The target is very short patch repair endonuclease, from bacteria.

Target sequence: MDIVDKTTRSAMMSGIKHKNTRTEIIIRSGLHKLGFRYQLHRKDLPGKPDLVFPKHHALIFVNGCFWHAHGCHIFKWPSTRVEFWREKIGANKMRDERNIQTCIAIGWKVLVIWECALKGKTRRNLNEVIHTTANWLVYDSQSAEIKGREL

Starting binder sequence: DEEEREKVIDELFEYYFEELEEVNKKYKGKDEIKDFLWSVLDYMAQADDDATPQDLEEAFEALYKNFVEELKQ

Predicted complex (target, then binder):
Amino acid sequence: MDIVDKTTRSAMMSGIKHKNTRTEIIIRSGLHKLGFRYQLHRKDLPGKPDLVFPKHHALIFVNGCFWHAHGCHIFKWPSTRVEFWREKIGANKMRDERNIQTCIAIGWKVLVIWECALKGKTRRNLNEVIHTTANWLVYDSQSAEIKGREL
Amino acid sequence: DEEEREKVIDELFEYYFEELEEVNKKYKGKDEIKDFLWSVLDYMAQADDDATPQDLEEAFEALYKNFVEELKQ
């Protein structure tokens, strides 16, 4: 009966209340262990980046592949109200692009980490993702993204 | 609102719970089912504030159908 025990279910429901994704938490926990410190949920930044690193003038978005229209194997269109979903997901994609460009224009570098890099059959080694992110924070001046392995 | 959103998610899990048990028995997918459930919760956490219960139900069904199809392979 218990695919998900009571404690795990409670943790899942708590995550919904706080709008914190598991993928975001895994990334910020790994960076914190490496000594990086971040701010959450700055109101003055477009798109409300998941992690803000003022020291490095850097922003990180940890994006779900469905809502952000990544176009990888995780994404499938809902089978009902197809026109509605195409418009909604398309608008999300356009908004993401606009938000990222605005952040860059005001002086931030941006990293997008996709869900498919962190779970499923295309997942990368987590320590590699964390260290790639850390190296980007310290040594890179340009925006980038991390996506799942090629199949 | 957040309370209504939690209730919709609870109802969806209860509705699909028996099917998830059968999936686990047939394909021995307990770990994959846990990852699926976390993916659903991450998805719901990222849903726009104006997402309706119908939006959440339709998105959940799409994620669930895709998960079951991938697991059958």

All structures and effects described here are computational predictions, and no binding has been measured.

## Step 1: E6K/L41V

The E6K/L41V variant is predicted to bind about as well as the starting design, which remains the reference. In the binder's first helix, K6 gives up the salt bridge from E6 to target K17 and finds no stable partner. In the second helix, the smaller V41 preserves the contacts of L41 with target M12 and I16 and adds G15. Neither that salt bridge nor the full bulk of leucine appears essential.

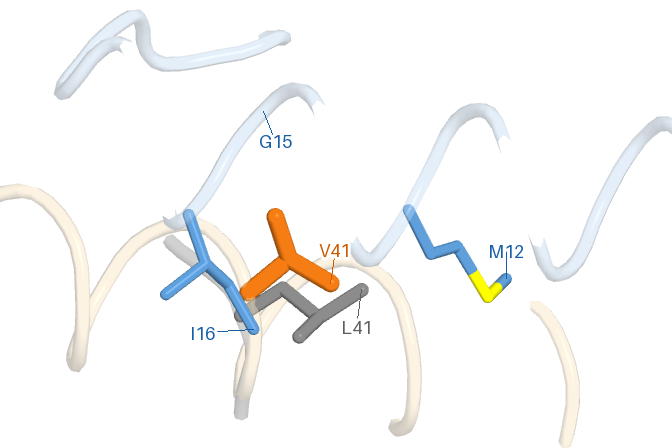
L41V beside target M12, G15 and I16, with the old side chain in gray, the new one in orange and target residues in blue. Here and below, any dashes link polar atoms that lie close in one sampled model; the discussion ignores those that don't recur across predictions.

## Step 2: D10M/A62T

The predicted effect of D10M/A62T is to stabilize binding. In the first helix, D10 only grazes target M13, whereas the nonpolar M10 rests against both M13 and I16. In the third helix, T62 extends the contact of A62 with target P78 to F66 and K76. Either improvement in packing could account for the gain, and both substitutions enter the reference.

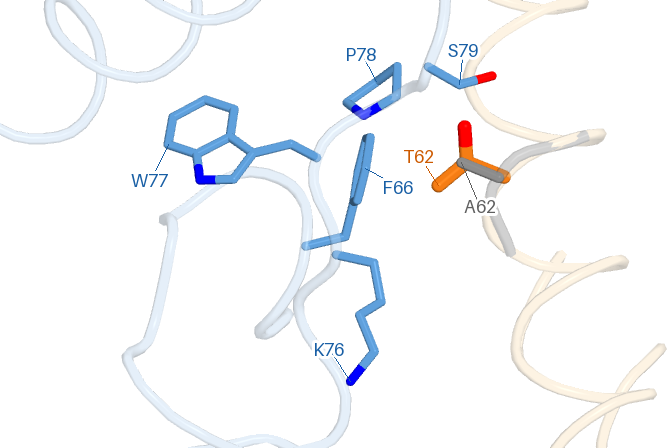
A62T with target F66, K76, W77, P78 and S79.

## Step 3: E14A/L63E

According to the structural model, E14A/L63E decreases binding, and the variant cannot be placed reliably on the target. In the reference, first-helix E14 pairs with target R9 and touches M13, while third-helix L63 lies against target F66. Removing a salt bridge and putting a charge beside an aromatic ring are both plausible costs. The pair is discarded.

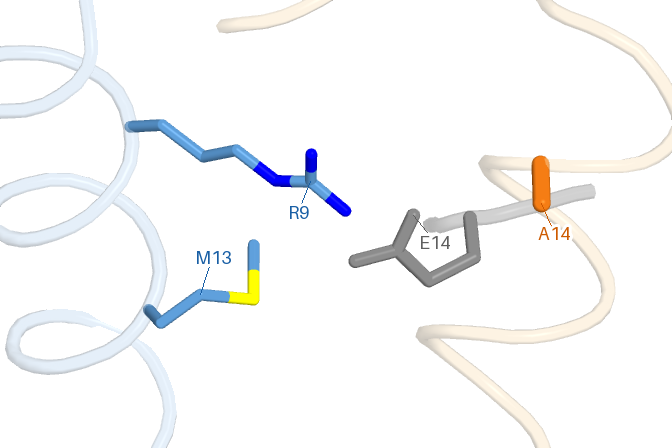
E14A with target R9 and M13.

## Step 4: E21P/A59P

Relative to the reference, E21P/A59P is expected to make a far poorer binder, again without a dependable binding orientation. Binder E21 ordinarily touches target M1 and I3, and A59 sits against target F66 and W67. Proline lacks the amide hydrogen needed for helical hydrogen bonding, so these substitutions may distort the first and third helices. Neither is retained.

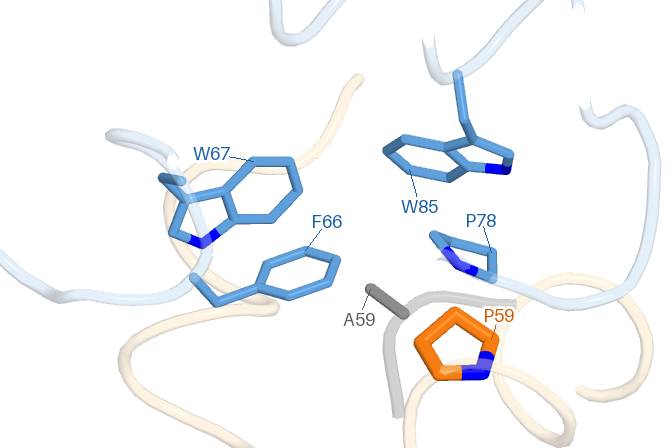
A59P, with the variant superimposed on the earlier design's pose, near target F66, W67, P78 and W85.

## Step 5: E2D/D42A

Computationally, the binder carrying E2D/D42A compares unfavorably with the reference, which stands. Position 2 is peripheral, losing only a marginal contact with target K19. D42, in the second helix, accepts a hydrogen bond from the backbone of target R22 and forms a salt bridge with K119; alanine retains only contact with T21. The missing carboxylate is the likelier cause, despite new polar contacts elsewhere.

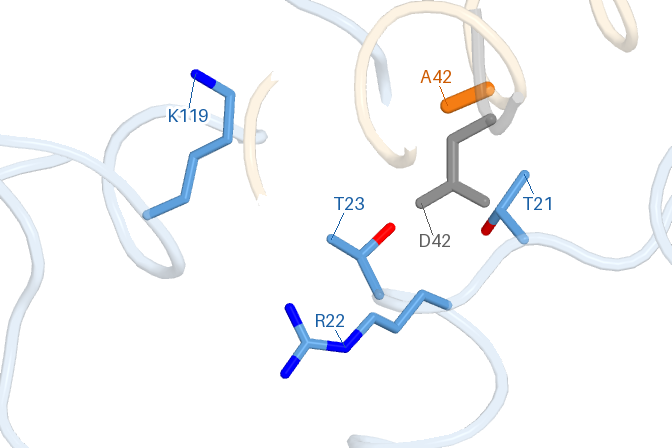
D42A with target T21, R22, T23 and K119.

## Step 6: A45I/D48L

The A45I/D48L variant is predicted to bind much worse, with no well-defined complex, and is set aside. Binder A45, late in the second helix, lies against target K19, and D48 in the following loop pairs with target K88. Isoleucine may crowd the first site, while leucine cannot supply the charge at the second.

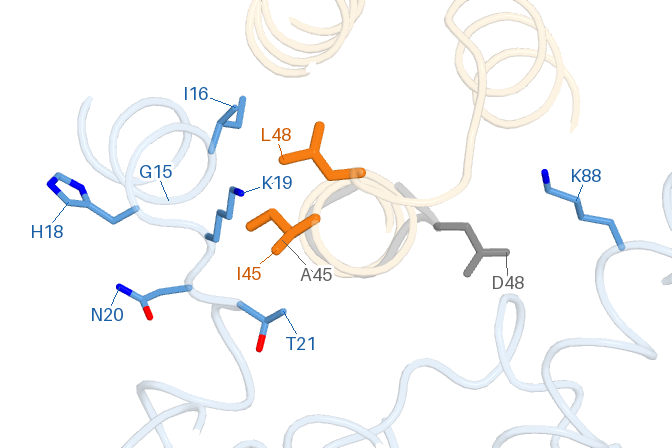
A45I and D48L with target G15, I16, H18, K19, N20, T21 and K88.

## Step 7: L41G/Y43T

For L41G/Y43T, both in the second helix, the model indicates a large stabilization of binding. G41 abandons the contacts of leucine with target M12 and G15 and scarcely reaches I16. T43 keeps the packing against target F66 and W67 and the backbone hydrogen bond to W67, but loses the contacts of tyrosine with G64 and E115.

Elsewhere, binder D35 gains a salt bridge to target R123, S39 a hydrogen bond to E115, and D42 another to the T23 backbone, while M10 leaves I16. Smaller side chains may let the helix seat more favorably, although their contributions cannot be separated. This variant becomes the reference.

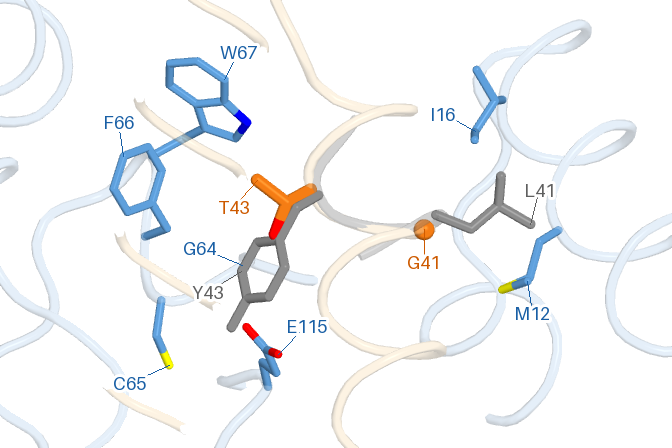
Y43T and L41G with target M12, I16, G64, C65, F66, W67 and E115.

## Step 8: E21S/T62A

The structural model suggests that E21S/T62A weakens binding, so the reference is unchanged. Binder S21 escapes the like charge of target D2 but makes only slight contact with M1 and I3. A62 touches target P78 alone, giving up F66 and K76. The result agrees with step 2 in favoring threonine, though a second substitution accompanies it each time.

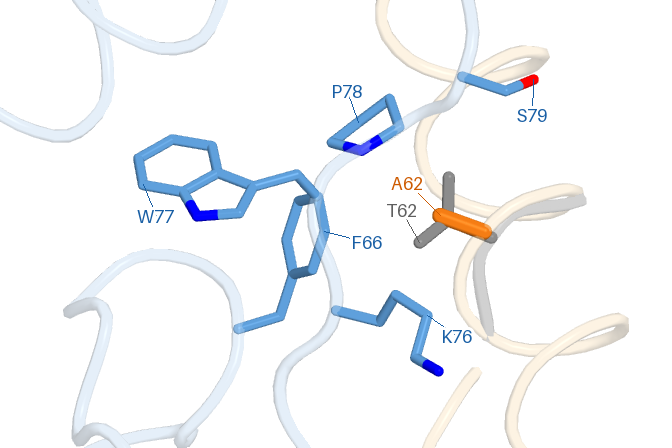
T62A with target F66, K76, W77, P78 and S79.

## Step 9: E6F/D42K

Compared with the reference, E6F/D42K yields a much poorer predicted binder and is dropped. Binder F6 exchanges target K17 for M13 and I16. K42 turns toward target E24, D50, V62 and N63, forfeiting the hydrogen bonds to R22 and T23 and the K119 salt bridge. Its new pairings with the acidic residues apparently do not replace the aspartate network.

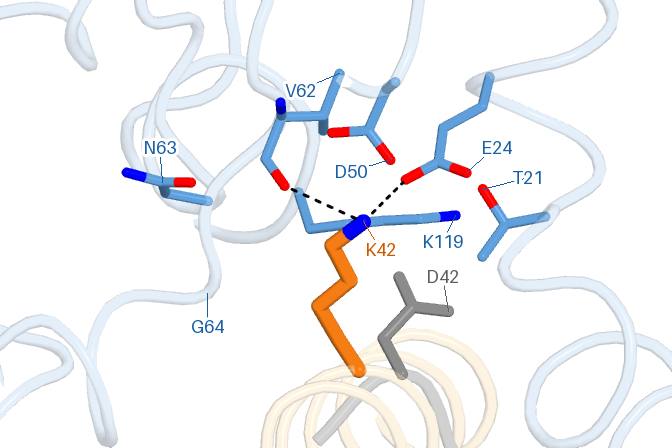
D42K with target T21, E24, D50, V62, N63, G64 and K119.

## Step 10: S39A/N66S

In the calculations, the binder carrying S39A/N66S binds far less favorably than the reference. Binder A39 has no hydroxyl to bond with target E115. In the third helix, N66 hydrogen-bonds to the backbone of target H73 and I74 and lies against K76; serine, probably too short, merely brushes K76. Both sites lose hydrogen bonds, and neither substitution is kept.

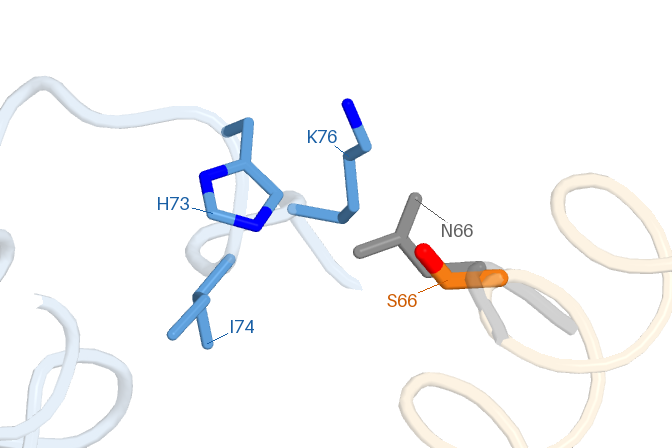
N66S with target H73, I74 and K76.

## Step 11: N24Y/N66Y

The N24Y/N66Y variant is expected to bind much worse and is not adopted. In the first helix, Y24 makes less contact with target I3 than asparagine does. Y66 still meets target K76 but loses the backbone hydrogen bonds to H73 and I74. Binder T62 and L63 also leave target F66, suggesting a disturbance along the third helix.

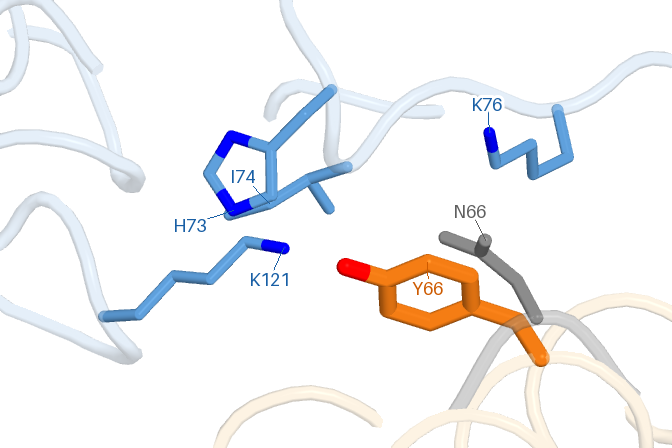
N66Y with target H73, I74, K76 and K121.

## Step 12: L63F/N66Y

L63F/N66Y is strongly destabilizing for modelled binding, and the reference stands. Binder F63 maintains the contact of leucine with target F66, but Y66 again lacks the hydrogen bonds of asparagine, and T62 again loses target F66. The recurrence with a different partner substitution implicates N66Y, without establishing that L63F is harmless.

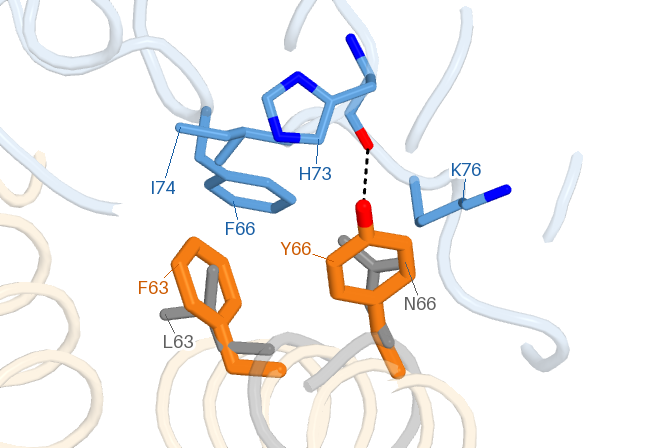
N66Y and L63F with target F66, H73, I74 and K76.

## Step 13: E6D/D42N

According to the model, E6D/D42N sharply decreases binding and is not carried forward. Binder D6 preserves the contact with target K17. N42, although nearly the shape of aspartate, retains only target T21 and loses the bonds to R22, T23 and K119. Together with the alanine and lysine variants, this suggests that position 42 needs its negative charge.

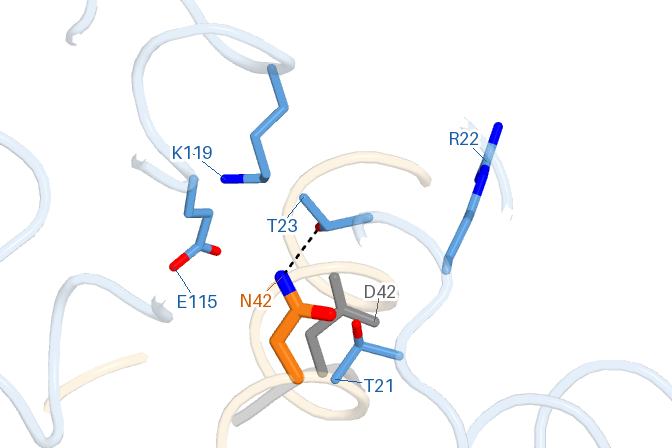
D42N with target T21, R22, T23, E115 and K119.

## Step 14: E6R/A47W

Relative to the reference, E6R/A47W makes a poorer binder in the prediction and is discarded. Binder R6 hardly contacts target K17, though lysine at this position seemed tolerable in step 1. In the loop, W47 adds target W85 and K88 to the W67 contact of alanine. However, binder E46's predecessor, Q46, loses its hydrogen bond to target G64, and D42 its packing against R22, so the indole may displace its neighbors.

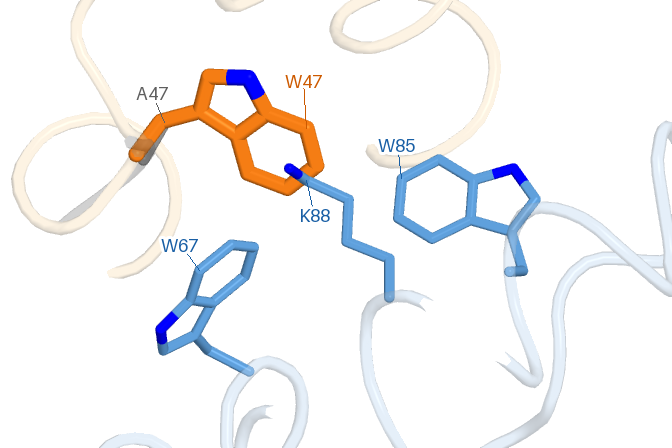
A47W with target W67, W85 and K88.

## Step 15: Q54M/D55P

Computationally, the binder carrying Q54M/D55P falls far below the reference, which is retained. Early in the third helix, M54 keeps the contact of glutamine with target R81. P55 remains against target F84 and W85 but cannot reproduce the salt bridge from D55 to R81. That loss, or the backbone constraint of proline, may explain the decline.

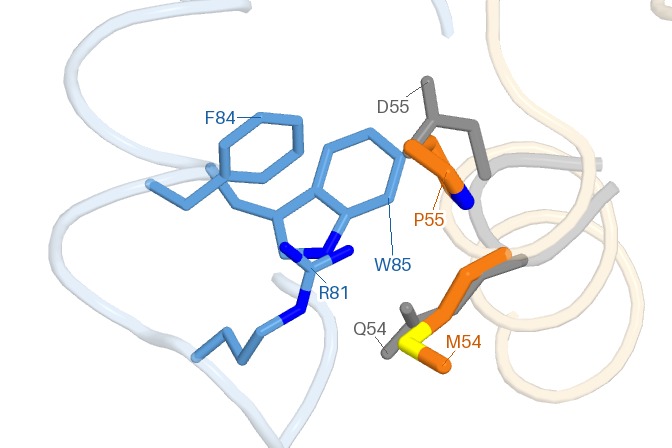
D55P and Q54M with target R81, F84 and W85.

## Step 16: S39T/Q46E

The S39T/Q46E variant is predicted to bind better and becomes the reference. In the second helix, T39 loses the hydrogen bond of serine to target E115 and only skims the surface. E46 keeps the bond to the target G64 backbone, trading T21 and V62 for packing against W67 and a hydrogen bond to H68. A carboxylate is a good acceptor for histidine, making Q46E the more plausible source of the gain, though it is not tested alone.

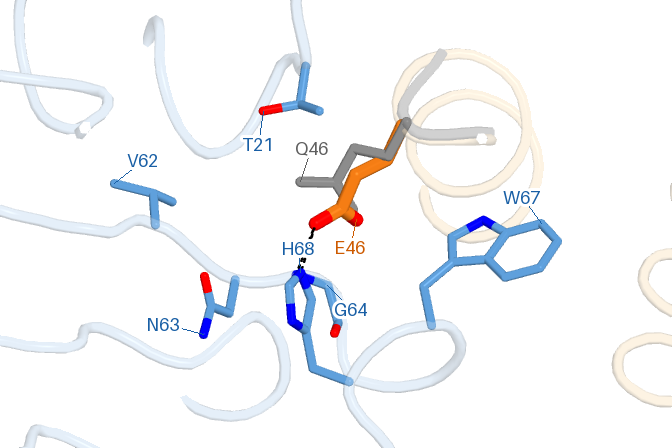
Q46E with target T21, V62, N63, G64, W67 and H68.

## Step 17: A45I/E70Y

The computed effect of A45I/E70Y is a marked destabilization of binding, and neither substitution is kept. I45 adds target G15, N20 and T21 to the I16 and K19 contacts of alanine, but binder M44 loses I16 and E46 loses W67. As in step 6, crowding is plausible. In the third helix, Y70 also surrenders the hydrogen bond from E70 to target H73 and rests against K121 instead.

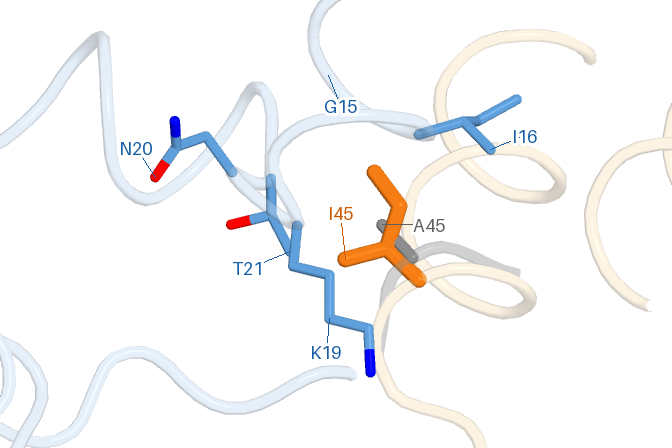
A45I with target G15, I16, K19, N20 and T21.

## Step 18: N66W/Q73E

The structural model indicates that N66W/Q73E greatly reduces binding, leaving the reference in place. At the binder's C-terminus, E73 gains a salt bridge with target K121. W66 lies against target H73 and I74 without bonding to their backbone, and binder L63 loses target F66. Every replacement tried for N66, small or aromatic, removes the same hydrogen bonds, which points to the amide as the important feature.

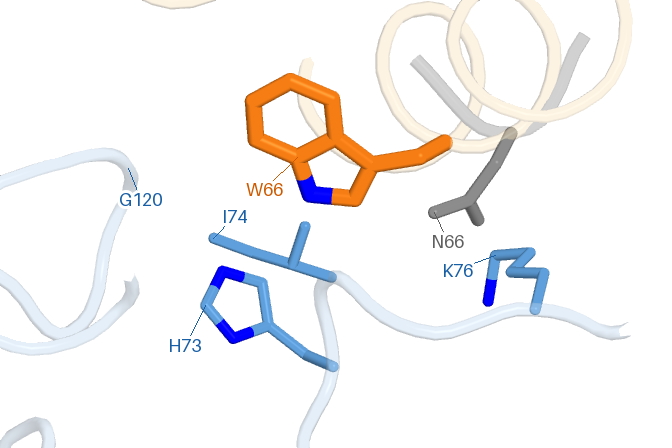
N66W with target H73, I74, K76 and G120.

## What the predictions favor

The best design is the reference from step 16, carrying D10M/S39T/L41G/Y43T/Q46E/A62T, and it is predicted to bind far better than the starting design.

Final binder sequence: DEEEREKVIMELFEYYFEELEEVNKKYKGKDEIKDFLWTVGDTMAEADDDATPQDLEEAFETLYKNFVEELKQ

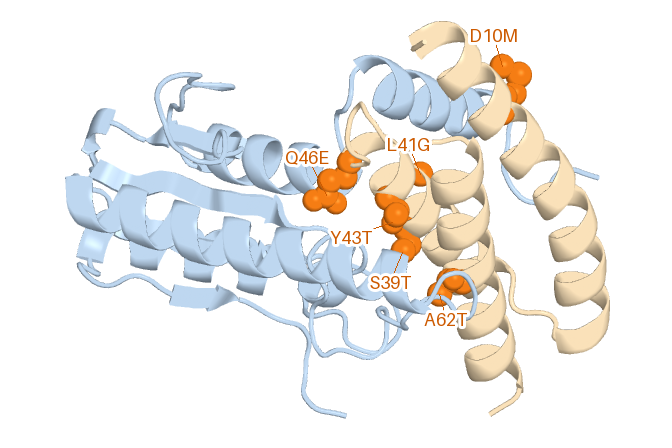
The final complex, with the target in pale blue, the binder in pale orange and side chains that differ from the start as orange spheres.

The predictions favor short, precisely placed polar side chains on the binder's second and third helices. The clearest cases are aspartate at 42, engaging target R22, T23 and K119, and asparagine at 66, engaging the backbone of target H73 and I74. Acidic residues also suit position 46, beside target H68, and positions 48, 55 and 70, facing target K88, R81 and H73. Because substitutions come in pairs, these individual preferences remain inferences.

Around target F66 and W67, the model favors modest side chains: threonine at binder positions 43 and 62, alanine at 47 and 59, and leucine at 63. Near target I16, it favors little bulk, with glycine at 41 and alanine at 45. Binder L37 and W38, never varied, provide nonpolar contact with target M12, whereas the charge at binder position 6 appears dispensable.

The changes to avoid, on this computed evidence, are loss of the carboxylate at 42 or the amide at 66, extra bulk at 45 or 47, charge at 63, and proline within the helices. A larger side chain that touches more of the target does not reliably improve predicted binding.